The binder covers a mixed surface on a bacterial DinB-like domain-containing protein: a largely hydrophobic helical patch, bordered by loops and strands rich in lysine and arginine. The binder is a 63-residue minibinder that meets this surface with two helices. All structures and outcomes here are computed predictions, with nothing measured in the laboratory.

Target sequence: MLELKLRRHRKNREGVQDQLRTLIRRVHELVAGLDRSTFNRRPGEGEWSVAECLDHLNATARLYLPELTEAIESARREGLTGSRRDGRTLVGRLIAWSMEPPARFRMTTFAETEPDRDLEPEEVVDAFESLHEELIVRINESADLDRKRVKLRSVLDRRLKLSLDDWYAFLAAHARRHVWQAAKALERLEGQ

Starting binder: HMTRRERRERLRELRELRREVQQDYRDFVREDGDFARANPGYAAFITNGVLAALQEISELEAQ

A model of the two together, with the target as the first chain:
């Protein structure tokens, strides 16, 4: 099990951008034709709606993108250019893996990323696309950096520090989890 | 059945992977200790994942 994950991790260095492009396409497909009521309806007590899942992802991206941009600029000023090697660490791989559906481990949602309750579908989807396209641009722009040595602290808990590539993998895994959660929410609503 | 060259290359790769795993764990302990203490379930998850990776590497080296 872990051997396959370690090998897959080594071979999938270019996969984050493709994962994000796939997610943008899936979000458009998932939301296509949904009215505002269905988009915002929770499938059950304590469970997020499609809107809430996507708005949480947008809020998360808005918090991280400025920090990623600053880390990239700072690394360039410090001359941390280098290898095209995968900059992910085992710790970062474990964290990203824990986010994948079905989730092995729950983490607390911070107030800064709590979603709004009544949202316009087109605005949320347009924001999702814009923010995650910007993330793809940042990933591409950092390709010449030593992304294992470029480190930054979590915007939500500054006691946690991961490499630049670890954060890219985390954000992609986190997005996959909540898009999956949104799809499950819609399935449950349609079965009611 | 691997050749002698293929086995030497595999063992070199496993030693490199072991060094990376060990360094990643040392970095986690050094830099994220306060986070780990505040989040013991997370810390246990990370520690167990590192131990499992090192055990798997050792098993592969013995093949």
């Amino acid at each position: 099990m872990l051997e396959l994950k370690l090998r897959r991790h080594r071979k999938n260095r270019e996969g984050v951008q493709d994962q994000l492009r796939t997610l943008i396409r899936r979000v458009h497909e998932l939301v296509a034709g949904l009215d505002r009521s269905t988009f915002n309806r929770r499938p059950g007590e304590g469970e997020w709606s499609v809107a809430e899942c996507l708005d949480h992802l947008n809020a998360t991206a808005r918090l991280y993108l400025p920090e990623l941009t600053e880390a990239i600029e700072s690394a360039r000023r410090e001359g941390l250019t280098g290898s095209r090697r995968d900059g992910r660490t085992l710790v970062g791989r474990l964290i990203a893996w824990s986010m994948e559906p079905p989730a092995r481990f729950r983490m607390t949602t911070f107030a800064e990323t709590e979603p709004d309750r009544d949202l316009e579908p087109e605005e949320v989807v347009d924001a999702f696309e814009s923010l995650h396209e910007e993330l793809i641009v940042r990933i591409n722009e950092s390709a010449d950096l030593d992304r294992k040595r470029v480190k930054l602290r979590s915007v939500l808990d500054r006691r946690l520090k991961l490499s630049l590539d670890d954060w890219y993998a985390f954000l992609a895994a986190h997005a996959r989890r909540h898009v999956w959660q949104a799809a499950k929410a819609l399935e449950r609503l349609e079965g009611q | 059945h691997m050749t002698r060259r293929e086995r030497r290359e595999r063992l070199r790769e496993l030693r490199e992977l072991r060094r990376e795993v060990q360094q990643d764990y040392r970095d986690f302990v050094r830099e994220d200790g306060d986070f780990a203490r505040a989040n013991p379930g997370y810390a246990a998850f990370i520690t167990n994942g590192v131990l499992a990776a090192l055990q798997e590497i050792s098993e592969l080296e013995a093949q």

On the binder's first helix, Val21, Asp24 and Phe28 lie against target residues Thr89 to Val91, while Asp32, Asp34 and Phe35 meet the target's stretch from Asp157 to Lys161. On the second, Tyr42, Phe45, Ile46 and Val50 cover the hydrophobic patch. Each design is made from the best design so far and compared with it, and substitutions carry forward only where stated.

What does Leu17→Glu do in the binder's first helix?

Result: The design ranks about the same, and the substitution is not kept. Neither side chain holds a steady contact with the target, which may explain why. Elsewhere, binder Tyr42 gains a hydrogen bond to target Ser98, and binder Ile46 trades target Leu94 for Ile95.

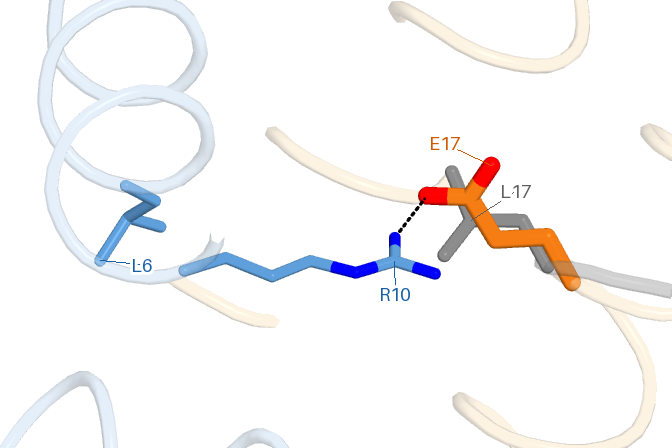
Leu17→Glu, with the old side chain gray, the new one orange, and target Leu6 and Arg10 blue. Each close-up shows one of several predicted models, with close polar atoms joined by dashes; the discussion ignores those that don't recur across predictions.

What if Leu17→Glu comes with Arg10→Leu in the same binder helix?

Result: The design ranks far worse and cannot be placed reliably on the target. Neither original residue has a steady target contact, so the contacts do not explain the drop. Since Glu17 alone is neutral, suspicion falls on Leu10 or the combination.

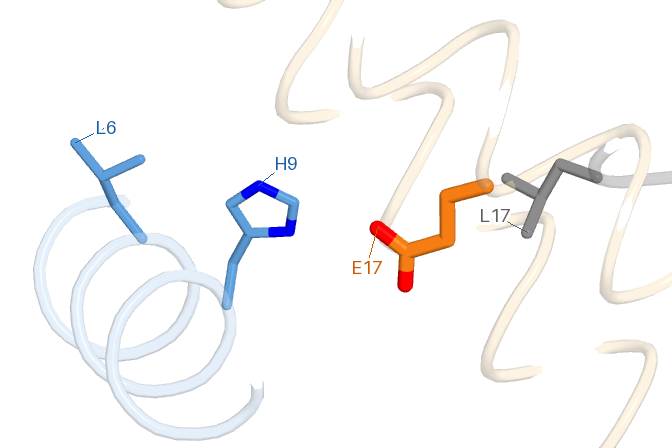
Leu17→Glu, with target Leu6 and His9.

How do Leu17→Phe and Phe35→Tyr fare in the first helix?

Result: Computed binding goes down sharply, and the binder's position becomes uncertain. Phe35 rests against target loop residues Asp157, Arg159 and Leu160. An added hydroxyl may suit that niche poorly, though the bulkier residue 17 could share the blame.

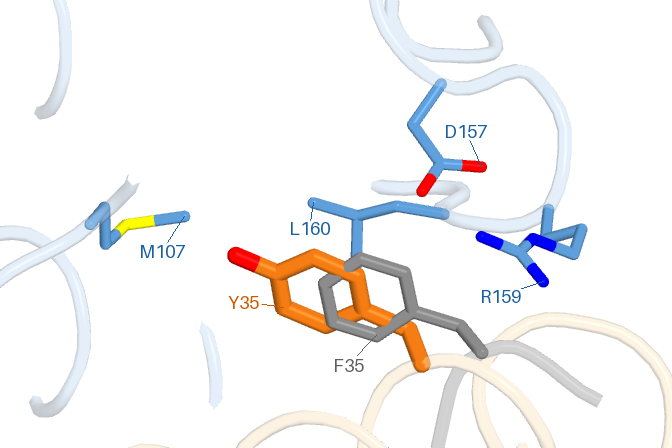
Phe35→Tyr laid onto the earlier pose, with target Met107, Asp157, Arg159 and Leu160.

What follows from Phe35→Gln, together with Gly41→Gln in the second helix?

Result: The pair greatly underperforms in silico, with no dependable docking. A polar amide replaces the ring against the target loop, and a side chain appears where Gly41 only grazes target Phe105. Either lost packing or new crowding could be responsible.

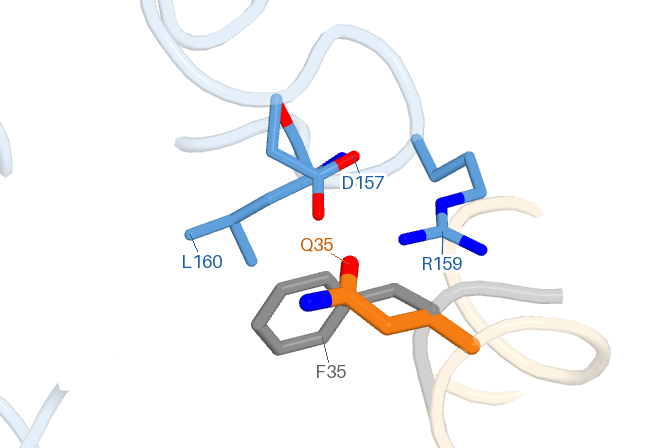
Phe35→Gln laid onto the earlier pose, with target Asp157, Arg159 and Leu160.

What does Asp24→Tyr do in the first helix?

Result: It is expected to reduce affinity greatly, and no reliable complex emerges. Asp24 touches target Thr89 and Leu90, hydrogen-bonds to the Leu90 backbone and forms a salt bridge with target Lys148. A large neutral ring probably cannot stand in for this short, charged side chain.

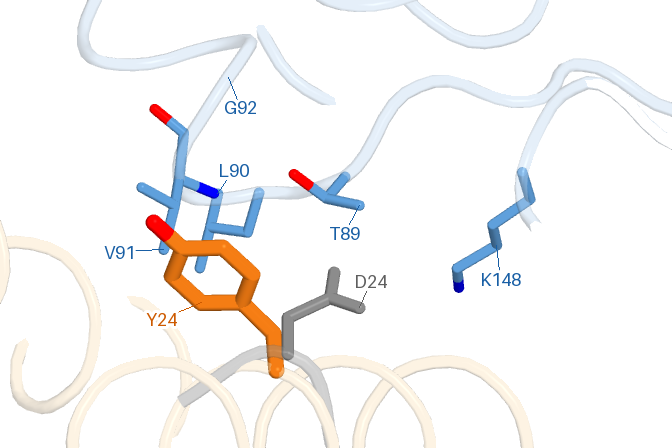
Asp24→Tyr laid onto the earlier pose, with target Thr89, Leu90, Val91, Gly92 and Lys148.

What if Leu17→Glu comes with Asp32→Ser, also in the first helix?

Result: The design ranks far better and becomes the best design so far, so both substitutions carry forward. Like the aspartate, Ser32 touches target Leu160 and hydrogen-bonds to the backbone of target Lys161. Glu17 now forms a salt bridge with target Arg8, as does binder Asp27 with target Lys151. Binder Glu31 gains a backbone hydrogen bond to target Arg153 and contact with Lys161, while binder Ile46 loses target Leu94.

Glu17 alone makes little difference, which points to Ser32, at least in its company. A small, uncharged residue may let this acidic part of the binder settle against the target's strands.

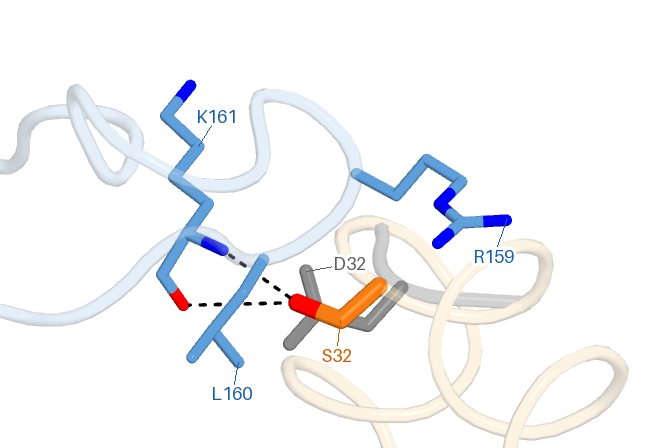
Asp32→Ser, with target Arg159, Leu160 and Lys161.

How does Val21→Ala fare in the first helix?

Result: The modelled interaction gets stronger, and Ala21 joins the best design so far. Valine presses against target Leu90, whereas alanine only brushes it, and binder Asp24 regains the packing with Leu90 seen at the start. The smaller side chain may let the helix sit more comfortably.

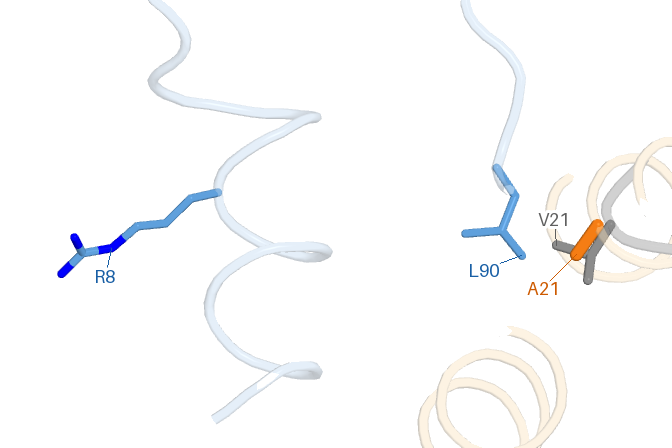
Val21→Ala, with target Arg8 and Leu90.

What follows from Tyr42→His and Ile46→Val in the second helix?

Result: Computed binding goes down steeply. Tyr42 contacts target Ile95, Ser98 and Phe105 and hydrogen-bonds to Ser98, but histidine retains only Phe105. Ile46 reaches target Val91 and Ile95, and valine only Val91. The smaller pair probably covers the hydrophobic patch less well, though their effects cannot be separated.

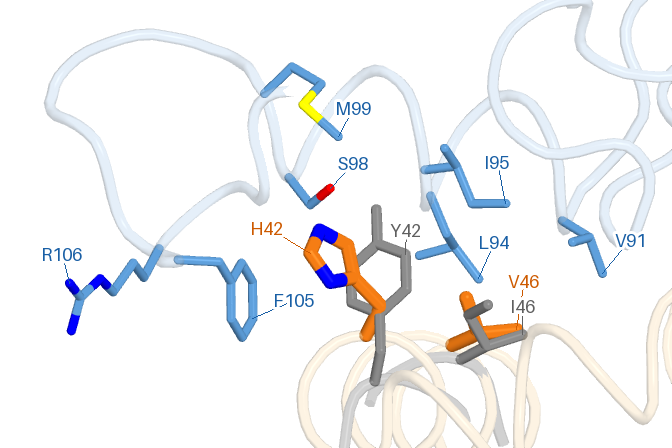
Tyr42→His and Ile46→Val, with target residues including Val91, Leu94, Ile95, Ser98 and Phe105.

What do Asp34→Glu in the first helix and Glu56→Leu in the second do together?

Result: The design ranks far worse, and its placement is unresolved. Asp34 lies against target Arg159, and Glu56 against target Glu3. Lengthening one acid may spoil its fit, or replacing the other may put a hydrophobic group in polar surroundings.

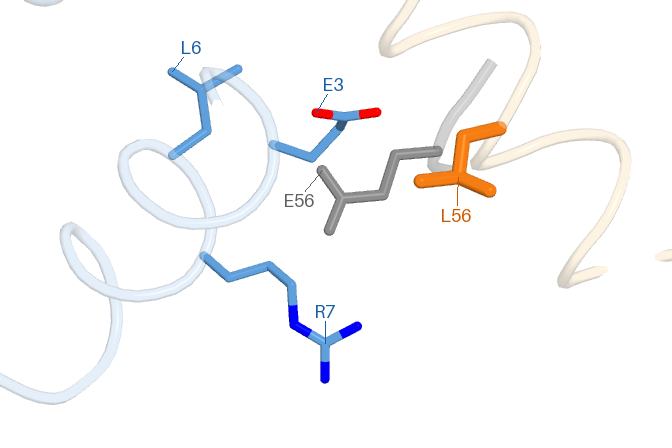
Glu56→Leu laid onto the earlier pose, with target Glu3, Leu6 and Arg7.

What happens with Tyr25→Arg in the first helix?

Result: The modelled interaction gets much weaker. Tyrosine makes only glancing contact with target Val91, arginine has no steady partner, and binder Phe35 gains target Met107. These small shifts hardly explain the loss. The ring may support the binder's own fold, or positive charge may be unwelcome near this basic surface.

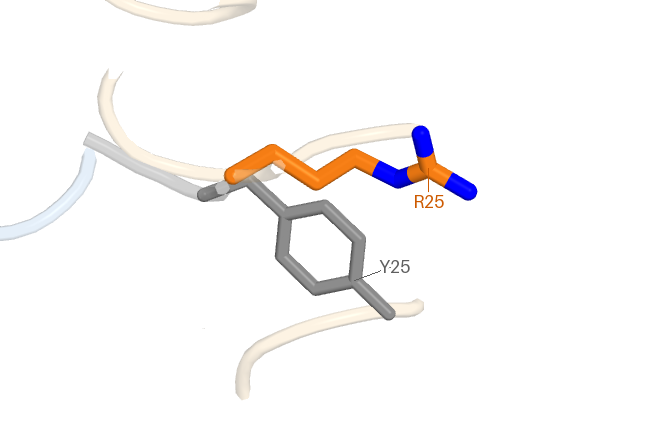
Tyr25→Arg, with the old binder laid onto the new pose and no target residue near enough to draw.

How do Gly49→Tyr and Leu60→Trp fare in the second helix?

Result: They underperform in silico by a wide margin. Gly49 skims target Leu2 and Leu94, and tyrosine settles against Leu94. Leu60 lightly touches target Arg7, while tryptophan finds no lasting contact. Binder Phe45, Ile46 and Val50 lose target Ser98, Ile95 and Leu90, respectively, suggesting that the added bulk disturbs the helix's seating.

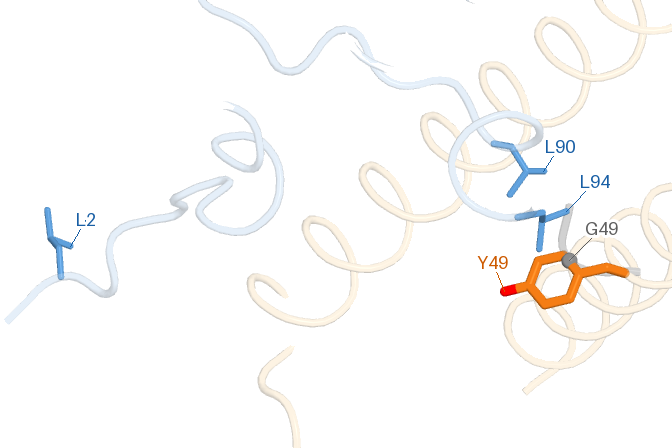
Gly49→Tyr, with target Leu2, Leu90 and Leu94.

What if Glu16→His comes with Glu31→Lys in the first helix?

Result: The pair is expected to reduce affinity substantially, and no trustworthy arrangement is found. Glu16 only just reaches target Arg85, but Glu31 has a salt bridge to target Lys151 alongside its contacts with Arg153 and Lys161. Reversing its charge among these basic residues is a plausible cause, although this design does not isolate it.

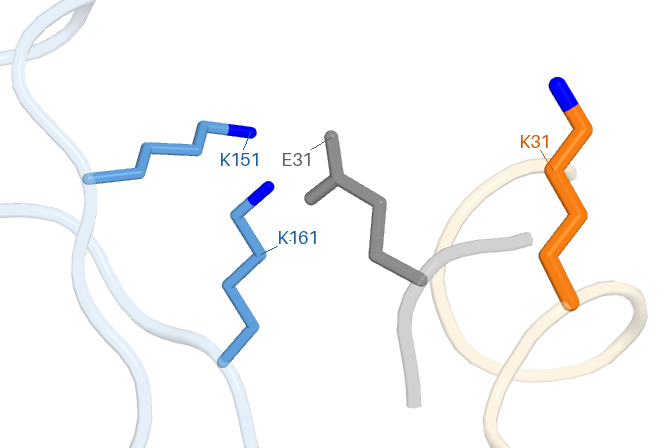
Glu31→Lys laid onto the earlier pose, with target Lys151 and Lys161.

What does Phe45→Leu do in the second helix?

Result: Computed binding is essentially unchanged, and Phe45 stays. The ring contacts target Leu94, Trp97, Ser98 and Phe105, while leucine keeps Trp97 and Phe105, which may be enough. Binder Tyr42 also loses target Ile95, Phe105 and its hydrogen bond to Ser98, so those contacts appear dispensable in this setting.

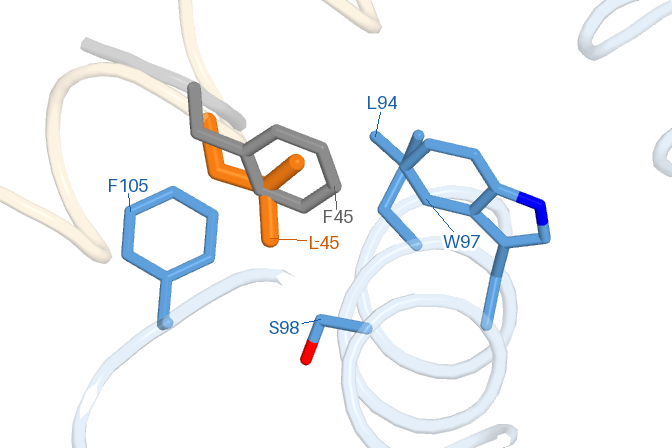
Phe45→Leu, with target Leu94, Trp97, Ser98 and Phe105.

What happens with Phe35→Met in the first helix?

Result: The design ranks far worse and lacks a well-defined position on the target. Methionine is hydrophobic but flexible, so the fit against target Asp157, Arg159 and Leu160 seems to depend on phenylalanine's flat, rigid shape.

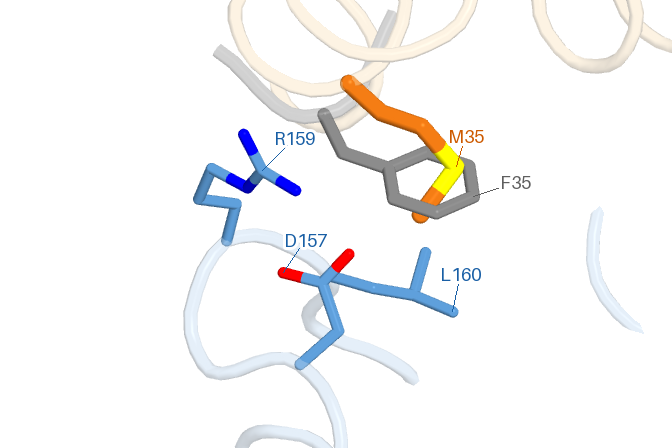
Phe35→Met laid onto the earlier pose, with target Asp157, Arg159 and Leu160.

How does Phe28→Met fare in the same helix?

Result: The modelled interaction gets far weaker, leaving the docking in doubt. Phe28 sits against target Val91, and its broad ring may fill space at the interface that a slender methionine cannot.

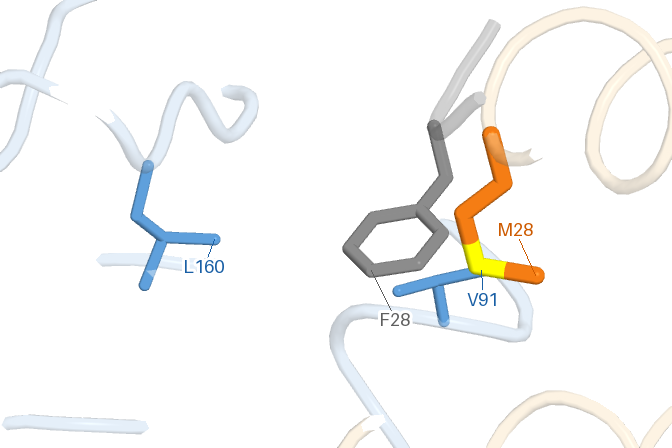
Phe28→Met laid onto the earlier pose, with target Val91 and Leu160.

What follows from Ser32→Ala and Phe35→His in the first helix?

Result: Computed binding goes down heavily, with no credible placement. Both original residues touch target Leu160. Alanine lacks the hydroxyl that likely bonds to the backbone of target Lys161, and histidine offers the loop a smaller, more polar ring. Either could account for the drop.

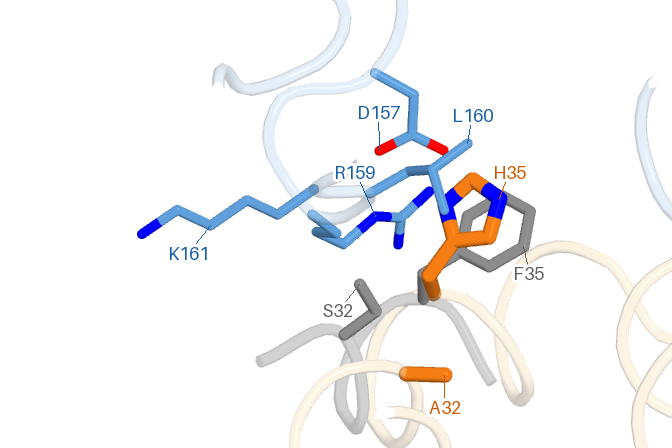
Ser32→Ala and Phe35→His laid onto the earlier pose, with target Asp157, Arg159, Leu160 and Lys161.

What do Asp24→Thr and Phe35→Asp do together in the first helix?

Result: The design strongly underperforms in silico and adopts a different pose. Thr24 gives up the aspartate's ties to target Thr89, Leu90 and Lys148, and merely grazes Arg159 and Leu160. Asp35 forms a salt bridge with target Arg159 in place of the ring's packing, apparently too little to repay the losses.

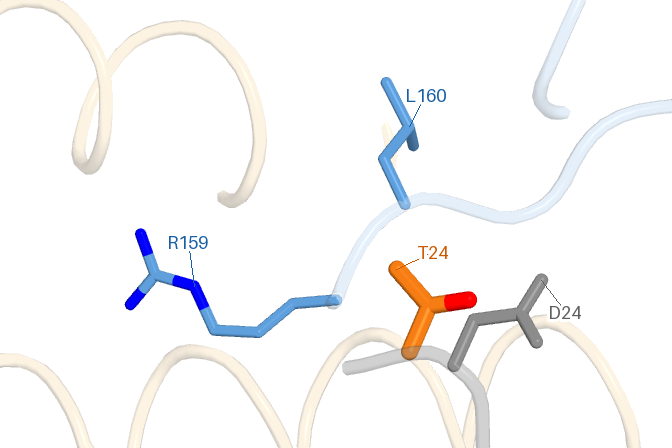
Asp24→Thr, with the old binder laid onto the new pose beside target Arg159 and Leu160.

The best design overall carries Leu17→Glu, Val21→Ala and Asp32→Ser. It ranks far better than the start, and its interface is predicted with confidence.

Final binder: HMTRRERRERLRELREERREAQQDYRDFVRESGDFARANPGYAAFITNGVLAALQEISELEAQ

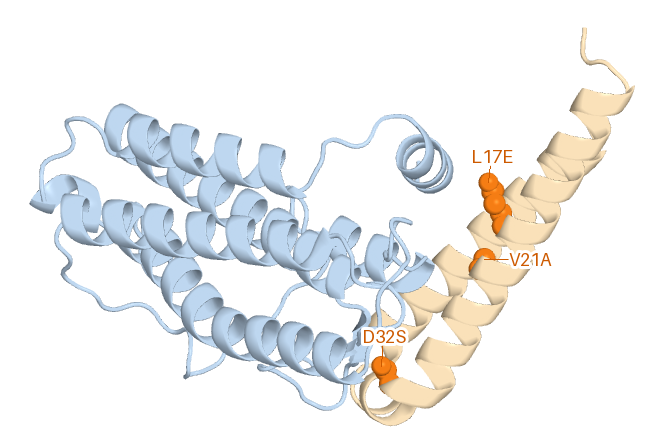
The final complex, with the target pale blue, the binder pale orange and side chains that differ from the start as orange spheres.

The predictions favor a binder that covers the hydrophobic patch and meets its basic border with acids. On the first helix, that means a short acid at 24 for target Lys148 and the Leu90 backbone, and acids at 27 and 31 for target Lys151. Phenylalanine is preferred at 28, against target Val91, and at 35, against the target's Asp157 to Leu160 loop. Small residues do well at 21 and 32: alanine beside target Leu90, and serine, seen together with binder Glu17, at the backbone of target Lys161. On the second helix, Tyr42, Phe45, Ile46 and Val50 supply the hydrophobic cover, with leucine tolerated at 45.

The predictions disfavor methionine at binder position 28 or 35, tyrosine at 24 and arginine at 25. On the less direct evidence of paired substitutions, they also discourage other replacements of Phe35, positive charge at 31, shrinking 42 and 46 together, and adding bulk at 49 and 60.